# Binding a protein surface that is both oily and acidic

Nonpolar side chains favor burial, while carboxylates resist leaving water unless they are offered a polar partner. A protein that covers both kinds of group has to reconcile the two. That is the problem posed by this site on an integron gene cassette protein from Syntrophobacteraceae, where proline, leucine and tryptophan sit among aspartates and glutamates.

Target sequence: MSGPVLDRRNPSVRRSGTMWLYETDVGIFWIRFSPRGRGRFLLGIDDEELGAYLSPEAAVDDVYLQKSGWPEWDLHPQSRKPEDLSHWTRRDCRA

Starting minibinder, 75 residues: LSAREQAALEEALRHLREFRETVRNSNSPRELRAALRYYKRAFNAELAKLPPEVADILRRGFERLERKLERKIAQ

Predicted complex (target, then binder):
């Protein structure tokens, strides 16, 4: 396995440009690719990091199940919750 | 939750928000340590009034913020 130049140049740049947003009364949840690779995707809200996940879908599941780690979200009944990524707004940063 | 428990929840959340703001805005280890002592005491007093499952969620949220504070002091 040695296609080293193309592998080194492209994988993390593609992923680092994508973010998903979900607005709530307690803040704007976001999911973005982890620049360090650990956990691969970060979940956060406003300016706070909440956790790391193997996929954006796993992060969405925790928000939907109210296991996000943000007590203001997790401890109040929510009438609208994101069942999957299609409920989130995808943003791609031009780099 | 009972009315008393709901009031304790709201007060705990207020303490948590205020502590987050202090950790976000301060670079003073002395100020951060003083805030940790104050908010931990005030927060835990409210947790004592709450069902264990609610208190556990709140406690984990506070512990995350405490770890953020510790990283900031260590800089």
């Amino acid at each position: 396995m040695s296609g080293p130049v193309l592998d080194r140049r492209n994988p993390s740049v593609r992923r680092s440009g994508t973010m998903w947003l979900y607005e709530t009364d307690v803040g704007i949840f976001w999911i973005r690719f982890s620049p360090r690779g650990r956990g691969r995707f970060l979940l956060g809200i406003d300016d706070e990091e909440l956790g790391a996940y193997l996929s954006p879908e796993a992060a969405v599941d925790d928000v939907y199940l109210q296991k996000s780690g943000w007590p203001e979200w997790d401890l109040h009944p929510q009438s609208r919750k994101p069942e999957d990524l299609s409920h989130w707004t995808r943003r791609d940063c031009r780099a | 939750l009972s009315a008393r428990e709901q009031a304790a929840l709201e007060e705990a959340l207020r303490h948590l928000r205020e502590f987050r703001e202090t950790v976000r805005n301060s670079n003073s280890p002395r100020e951060l340590r003083a805030a940790l002592r104050y908010y931990k005491r005030a927060f835990n007093a409210e947790l004592a009034k709450l069902p264990p499952e609610v208190a556990d969620i709140l406690r984990r949220g506070f512990e995350r913020l405490e770890r953020k504070l510790e990283r900031k002091i260590a800089q």

All structures and binding effects here are computational predictions, with no experimental measurements behind them.

At the start, binder helices 1 and 3 meet a short target helix carrying Pro71, Glu72 and Leu75. They also reach the target's loop residues Asp47 and Trp70 and its strand residues Glu48 and Leu50. Each mutant is made from, and compared with, the best design so far, called the parent.

## Around the target's Trp70 and Pro71

Arg20Ile/Arg24Lys changes two arginines on binder helix 1. Arg20 lies against target Trp70 and forms a salt bridge with Glu72, while Arg24 pairs with target Asp47. The change is predicted to help binding, and this mutant becomes the parent. Ile20 keeps the tryptophan contact, Lys24 keeps the salt bridge, and binder Arg17 takes over the pairing with Glu72. That handover may cover the lost charge, though neither edit can be credited alone.

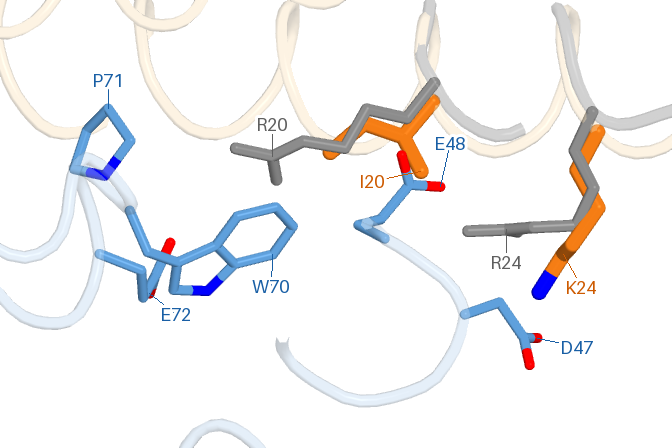
Arg20Ile/Arg24Lys near target Asp47, Trp70 and Glu72, with old side chains in gray, new ones in orange and target residues in blue. These views use one predicted model apiece and draw its polar contacts as dashes; a bond that most other predictions lack is treated as absent in the text.

Leu58Phe/Gly61Ala enlarges two residues on helix 3, where Leu58 rests on target Pro71 and Leu75, and Gly61 grazes target Gly69 and Pro71. Against the target, this makes for a far worse predicted binder, so the parent stays. No reliable bound arrangement emerges. Either addition could be crowding the target helix.

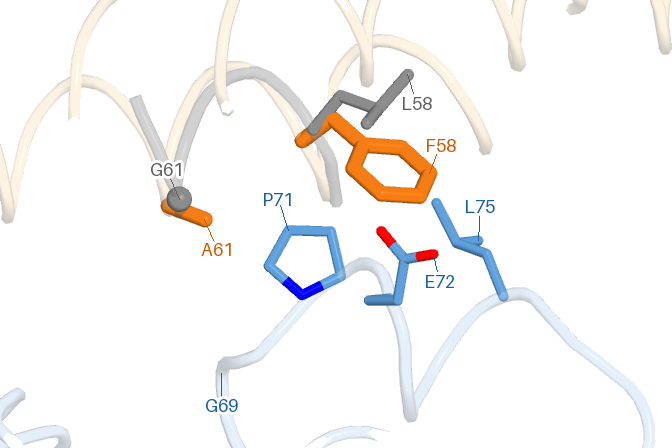
Leu58Phe/Gly61Ala laid onto the parent's pose, beside target Gly69, Pro71, Glu72 and Leu75.

Ile20Arg/Gly61Ala combines the same glycine edit with a return to arginine at position 20, where isoleucine contacts target Trp70. In the models, this mutant seems to bind more strongly than the parent, and both edits carry forward. Arg20 again bridges to target Glu72 while lying on Trp70, and Ala61 settles against target Pro71. Either contact could contribute. Since alanine is acceptable here, Phe58 is the likelier cause of the preceding loss.

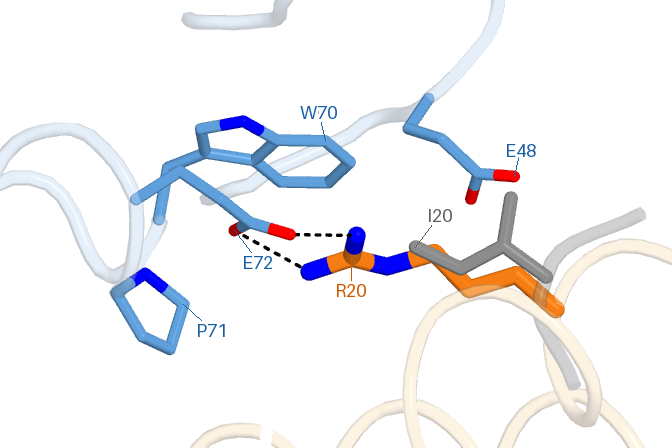
Ile20Arg with target Glu48, Trp70, Pro71 and Glu72.

## Where the binder meets the target's short helix

Val54Ile/Ile57Val adds a carbon to one helix 3 side chain and takes one from another, both in contact with target Leu75. The mutant is predicted to be essentially no different from the parent in binding and is not kept. Both new residues touch Leu75, and Val57 also reaches target Pro71 as binder Leu13 loses it. The nonpolar contact appears merely redistributed.

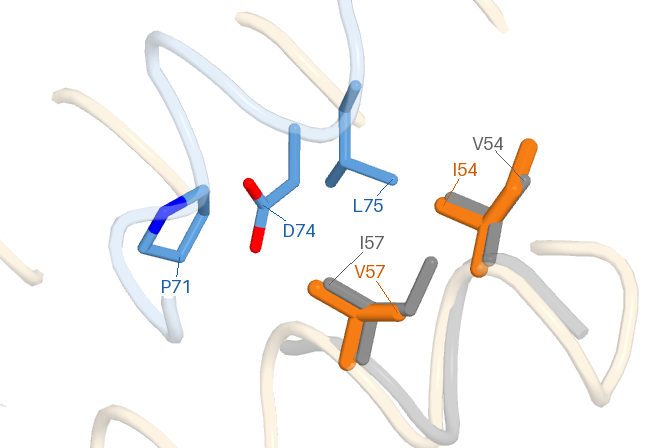
Val54Ile/Ile57Val with target Pro71, Asp74 and Leu75.

Leu58Phe/Arg64Met replaces the leucine on target Pro71 and Leu75, along with an arginine that leans on target Leu50 and hydrogen bonds to the backbone of Gly69. Should these edits be adopted, the target is expected to be held far more weakly. The mutant has no dependable placement and is dropped. This echoes the earlier Phe58 result, although methionine's inability to donate the hydrogen bond may add to the damage.

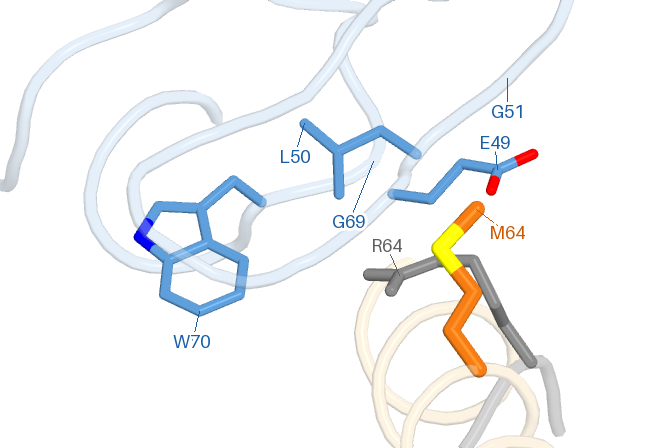
Arg64Met with target Glu49, Leu50, Gly69 and Trp70.

Arg20Pro/Leu58Trp exchanges the arginine on target Trp70 and Glu72, and the leucine on target Pro71 and Leu75. The change is predicted to hurt binding severely, and the parent stands. With no credible complex to inspect, two explanations are plausible: proline disrupts the backbone hydrogen bonding of helix 1, or tryptophan overfills the space that leucine occupies.

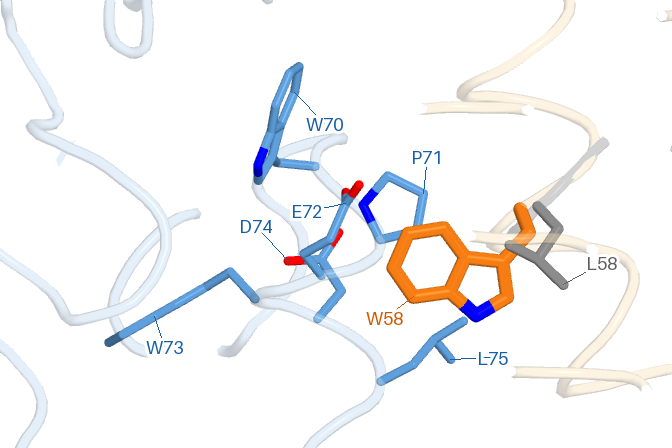
Leu58Trp laid onto the parent's pose, beside target Trp70 through Leu75.

Leu9Glu/Leu13Phe alters helix 1, where Leu9 contacts target Leu75 and Leu13 contacts target Pro71 and Glu72. The pair makes for a better computed binder and becomes the new parent. Phe13 spreads across target Pro71, Glu72, Leu75 and His76, while Glu9 only brushes Leu75 and His76. The broad ring may cover this surface better, and glutamate may suit a position at the wet rim, but their effects are not separated.

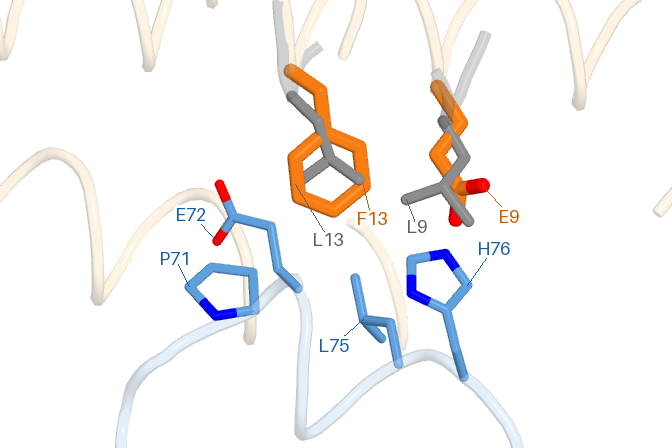
Leu9Glu/Leu13Phe with target Pro71, Glu72, Leu75 and His76.

Ile57Val/Arg64Met trims the isoleucine on target Pro71 and Leu75 and replaces the arginine that engages target Leu50 and Gly69. The modelled mutant seems to bind less strongly than the parent and is set aside. Val57 keeps the same partners and Met64 still rests on Leu50, but the hydrogen bond to Gly69 is gone. That loss is a likely cause, perhaps with looser packing by valine.

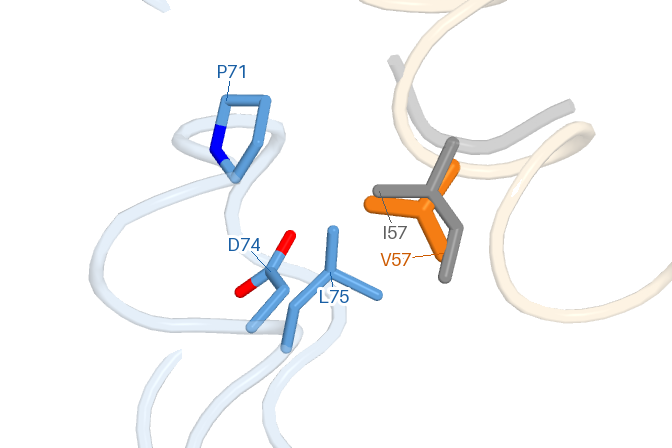
Ile57Val with target Pro71, Asp74 and Leu75.

Glu46Gln/Leu58His changes a helix 2 glutamate with no lasting target contact, plus the leucine on target Pro71 and Leu75. This mutant is predicted to be a much weaker binder than the parent, which stays. Its position on the target is unresolved. Histidine's rigid, polar ring probably suits this nonpolar spot poorly. Every ring tried at position 58 accompanies a large loss, though always alongside another edit.

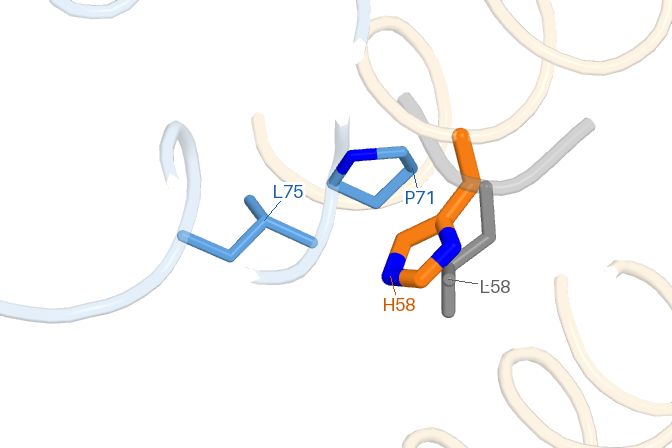
Leu58His with target Pro71 and Leu75.

Arg17His/Ile57Tyr replaces an arginine that now only skims target Glu72, and the isoleucine on target Pro71 and Leu75. Should the pair be adopted, the predicted hold on the target would be far weaker, so it is discarded. No trustworthy docking results. Tyrosine may be too long for the space at position 57, but a cost from losing Arg17 cannot be excluded.

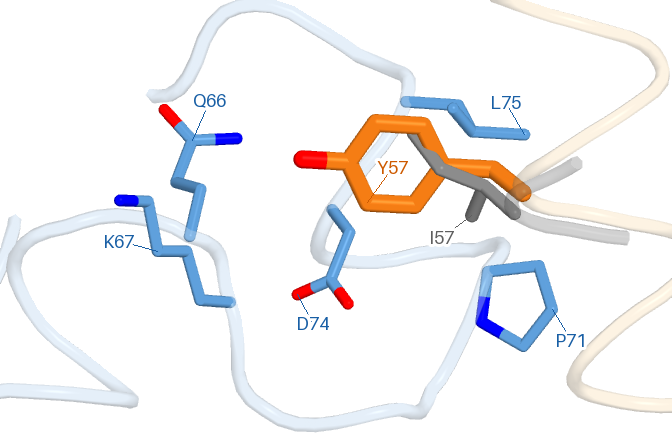
Ile57Tyr with target Gln66, Lys67, Pro71, Asp74 and Leu75.

## The target's Leu50 and Gly69

His15Leu/Arg64Met pairs an edit at a helix 1 histidine that has no regular target partner with an edit at the arginine on target Leu50 and Gly69. The change is computed to hurt binding greatly and is not retained. Leu15 makes no steady contact either, and Met64 keeps Leu50 but loses the backbone bond. The contacts do not explain why the drop is so large.

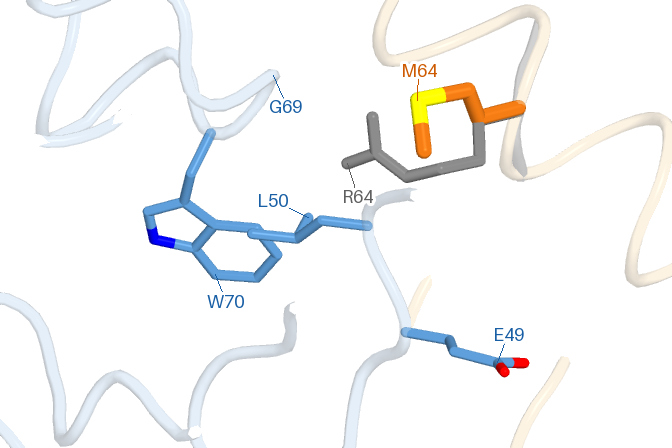
Arg64Met beside target Glu49, Leu50, Gly69 and Trp70.

Arg60Lys/Arg64Met edits that same arginine together with Arg60, which does not consistently touch the target. Against the target, this makes for a worse predicted binder, leaving the parent in place. Lys60 gains no partner, and Met64 again contacts only target Leu50. Because the accompanying edit is so conservative, this is the clearest suggestion that Arg64's hydrogen bond or positive charge matters beyond its packing.

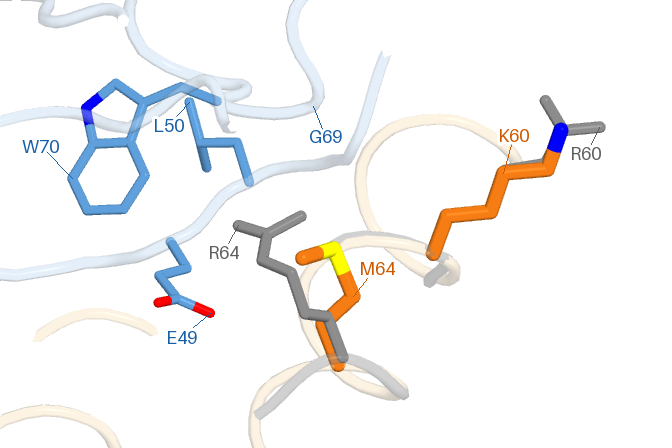
Arg60Lys/Arg64Met with target Glu49, Leu50, Gly69 and Trp70.

## The target's carboxylates and their neighbors

Arg17Tyr/Leu36Arg changes the arginine that skims target Glu72 and a helix 2 leucine with no steady target contact. In the prediction, the mutant appears to bind less strongly than the parent, and it is dropped. Tyr17 nevertheless lies against Glu72 and hydrogen bonds to it, while Arg36 stays uninvolved. Losing a positive charge near the acidic surface may outweigh the new bond, or Arg36 may disturb the binder's own packing.

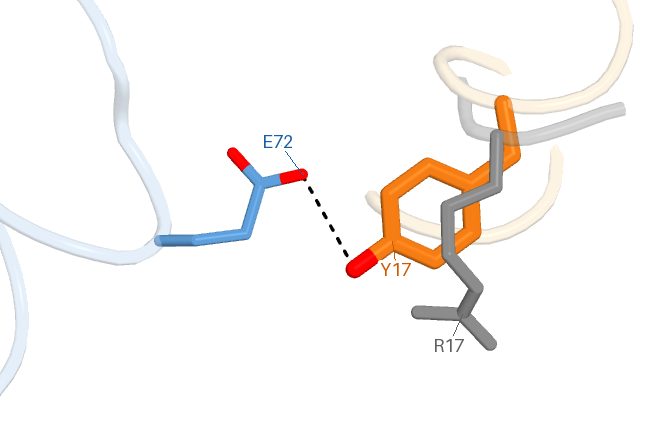
Arg17Tyr with target Glu72.

Arg17Tyr/Ile57Val repeats the edit near target Glu72 and shortens the isoleucine on target Pro71 and Leu75. This mutant is a weaker predicted binder than the parent and is not kept. Here Tyr17 finds no stable contact, while Val57 retains isoleucine's partners. All the Arg17 replacements occur in losing mutants, which hints that its charge is useful even with little direct contact.

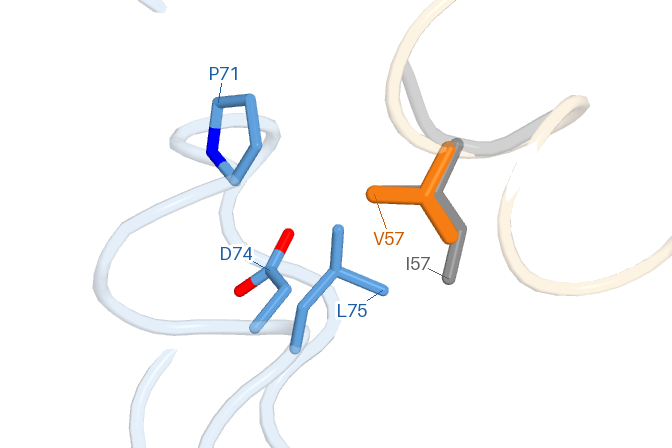
Ile57Val beside target Pro71, Asp74 and Leu75.

Ala61Phe/Lys68Arg replaces the alanine on target Pro71 and the lysine that bridges to target Glu48. Should these edits be adopted, the target is expected to be held much more weakly, so the parent remains. The models settle on no convincing complex. Arginine preserves the charge at position 68, making a ring in place of alanine's methyl group the likelier problem.

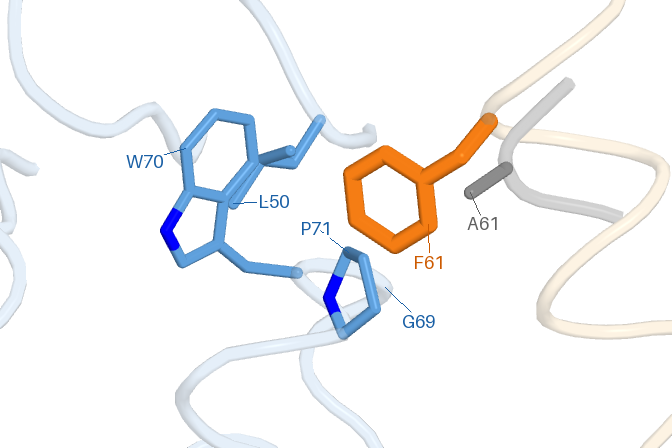
Ala61Phe with target Leu50, Gly69, Trp70 and Pro71.

Phe13Leu/Lys24Arg restores two starting residues, replacing the ring that spans target Pro71, Glu72, Leu75 and His76, and the lysine paired with target Asp47. The change is predicted to be about neutral for binding and is not carried forward. Leu13 touches only Glu72, but Arg24 bridges to target Asp47 and Glu48. Meanwhile, binder Glu9 rests on Leu75 and hydrogen bonds to His76, and binder Leu16 meets Pro71. These gains may compensate for the missing ring.

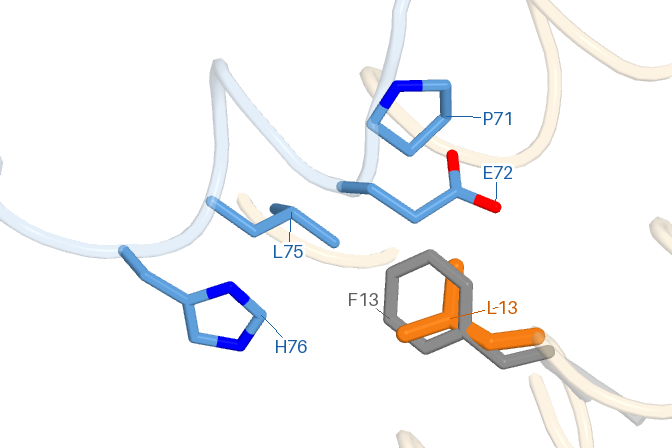
Phe13Leu with target Pro71, Glu72, Leu75 and His76.

Glu9Val/Arg20Ile replaces the glutamate that brushes target Leu75 and His76, and the arginine on target Trp70 and Glu72. The pair makes for a far worse predicted binder and is rejected. Val9 has no lasting contact, and Ile20 lies against target Glu48 and Trp70. Binder Leu16 reaches target Pro71, and binder Arg17 again picks up Glu72. Since Ile20 also appears in an improved mutant, the loss may reflect the changed surroundings or valine's poor fit to a helix. The contacts alone do not settle it.

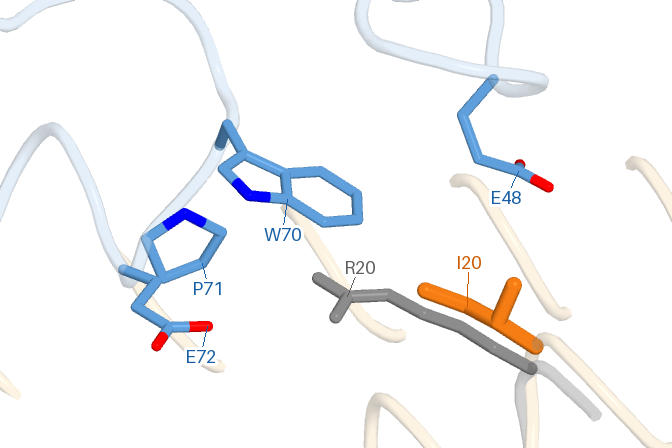
Arg20Ile with target Glu48, Trp70, Pro71 and Glu72.

## The whole interface

The best design overall is Leu9Glu/Leu13Phe/Arg24Lys/Gly61Ala. It is predicted to bind far better than the starting design, and its interface is modelled with confidence.

Final sequence: LSAREQAAEEEAFRHLREFRETVKNSNSPRELRAALRYYKRAFNAELAKLPPEVADILRRAFERLERKLERKIAQ

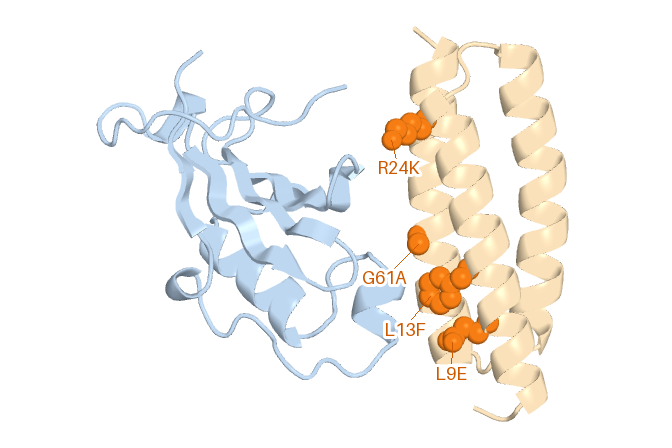
The final complex, with the target in pale blue, the binder in pale orange and side chains that differ from the start as orange spheres.

The predictions favor a closely fitted nonpolar center over target Pro71 and Leu75. On binder helix 3, that means aliphatic side chains at Val54, Ile57 and Leu58, and a small one at Ala61. On helix 1, Phe13 provides broad coverage with Glu9 at the rim, although leucine at 13 does about as well when paired with arginine at 24.

Around that center, the predictions favor long, positively charged side chains: Arg20 for target Trp70 and Glu72, lysine or arginine at 24 for target Asp47, Lys68 for target Glu48, and Arg64 for target Leu50 and the Gly69 backbone. Binder Arg17 also appears worth keeping.

Because every edit comes paired with another, the cautions are inferences. The predictions favor avoiding rings at binder positions 57, 58 and 61, proline at 20, valine at 9 together with isoleucine at 20, and methionine at 64, which keeps arginine's packing but gives up its charge and hydrogen bond.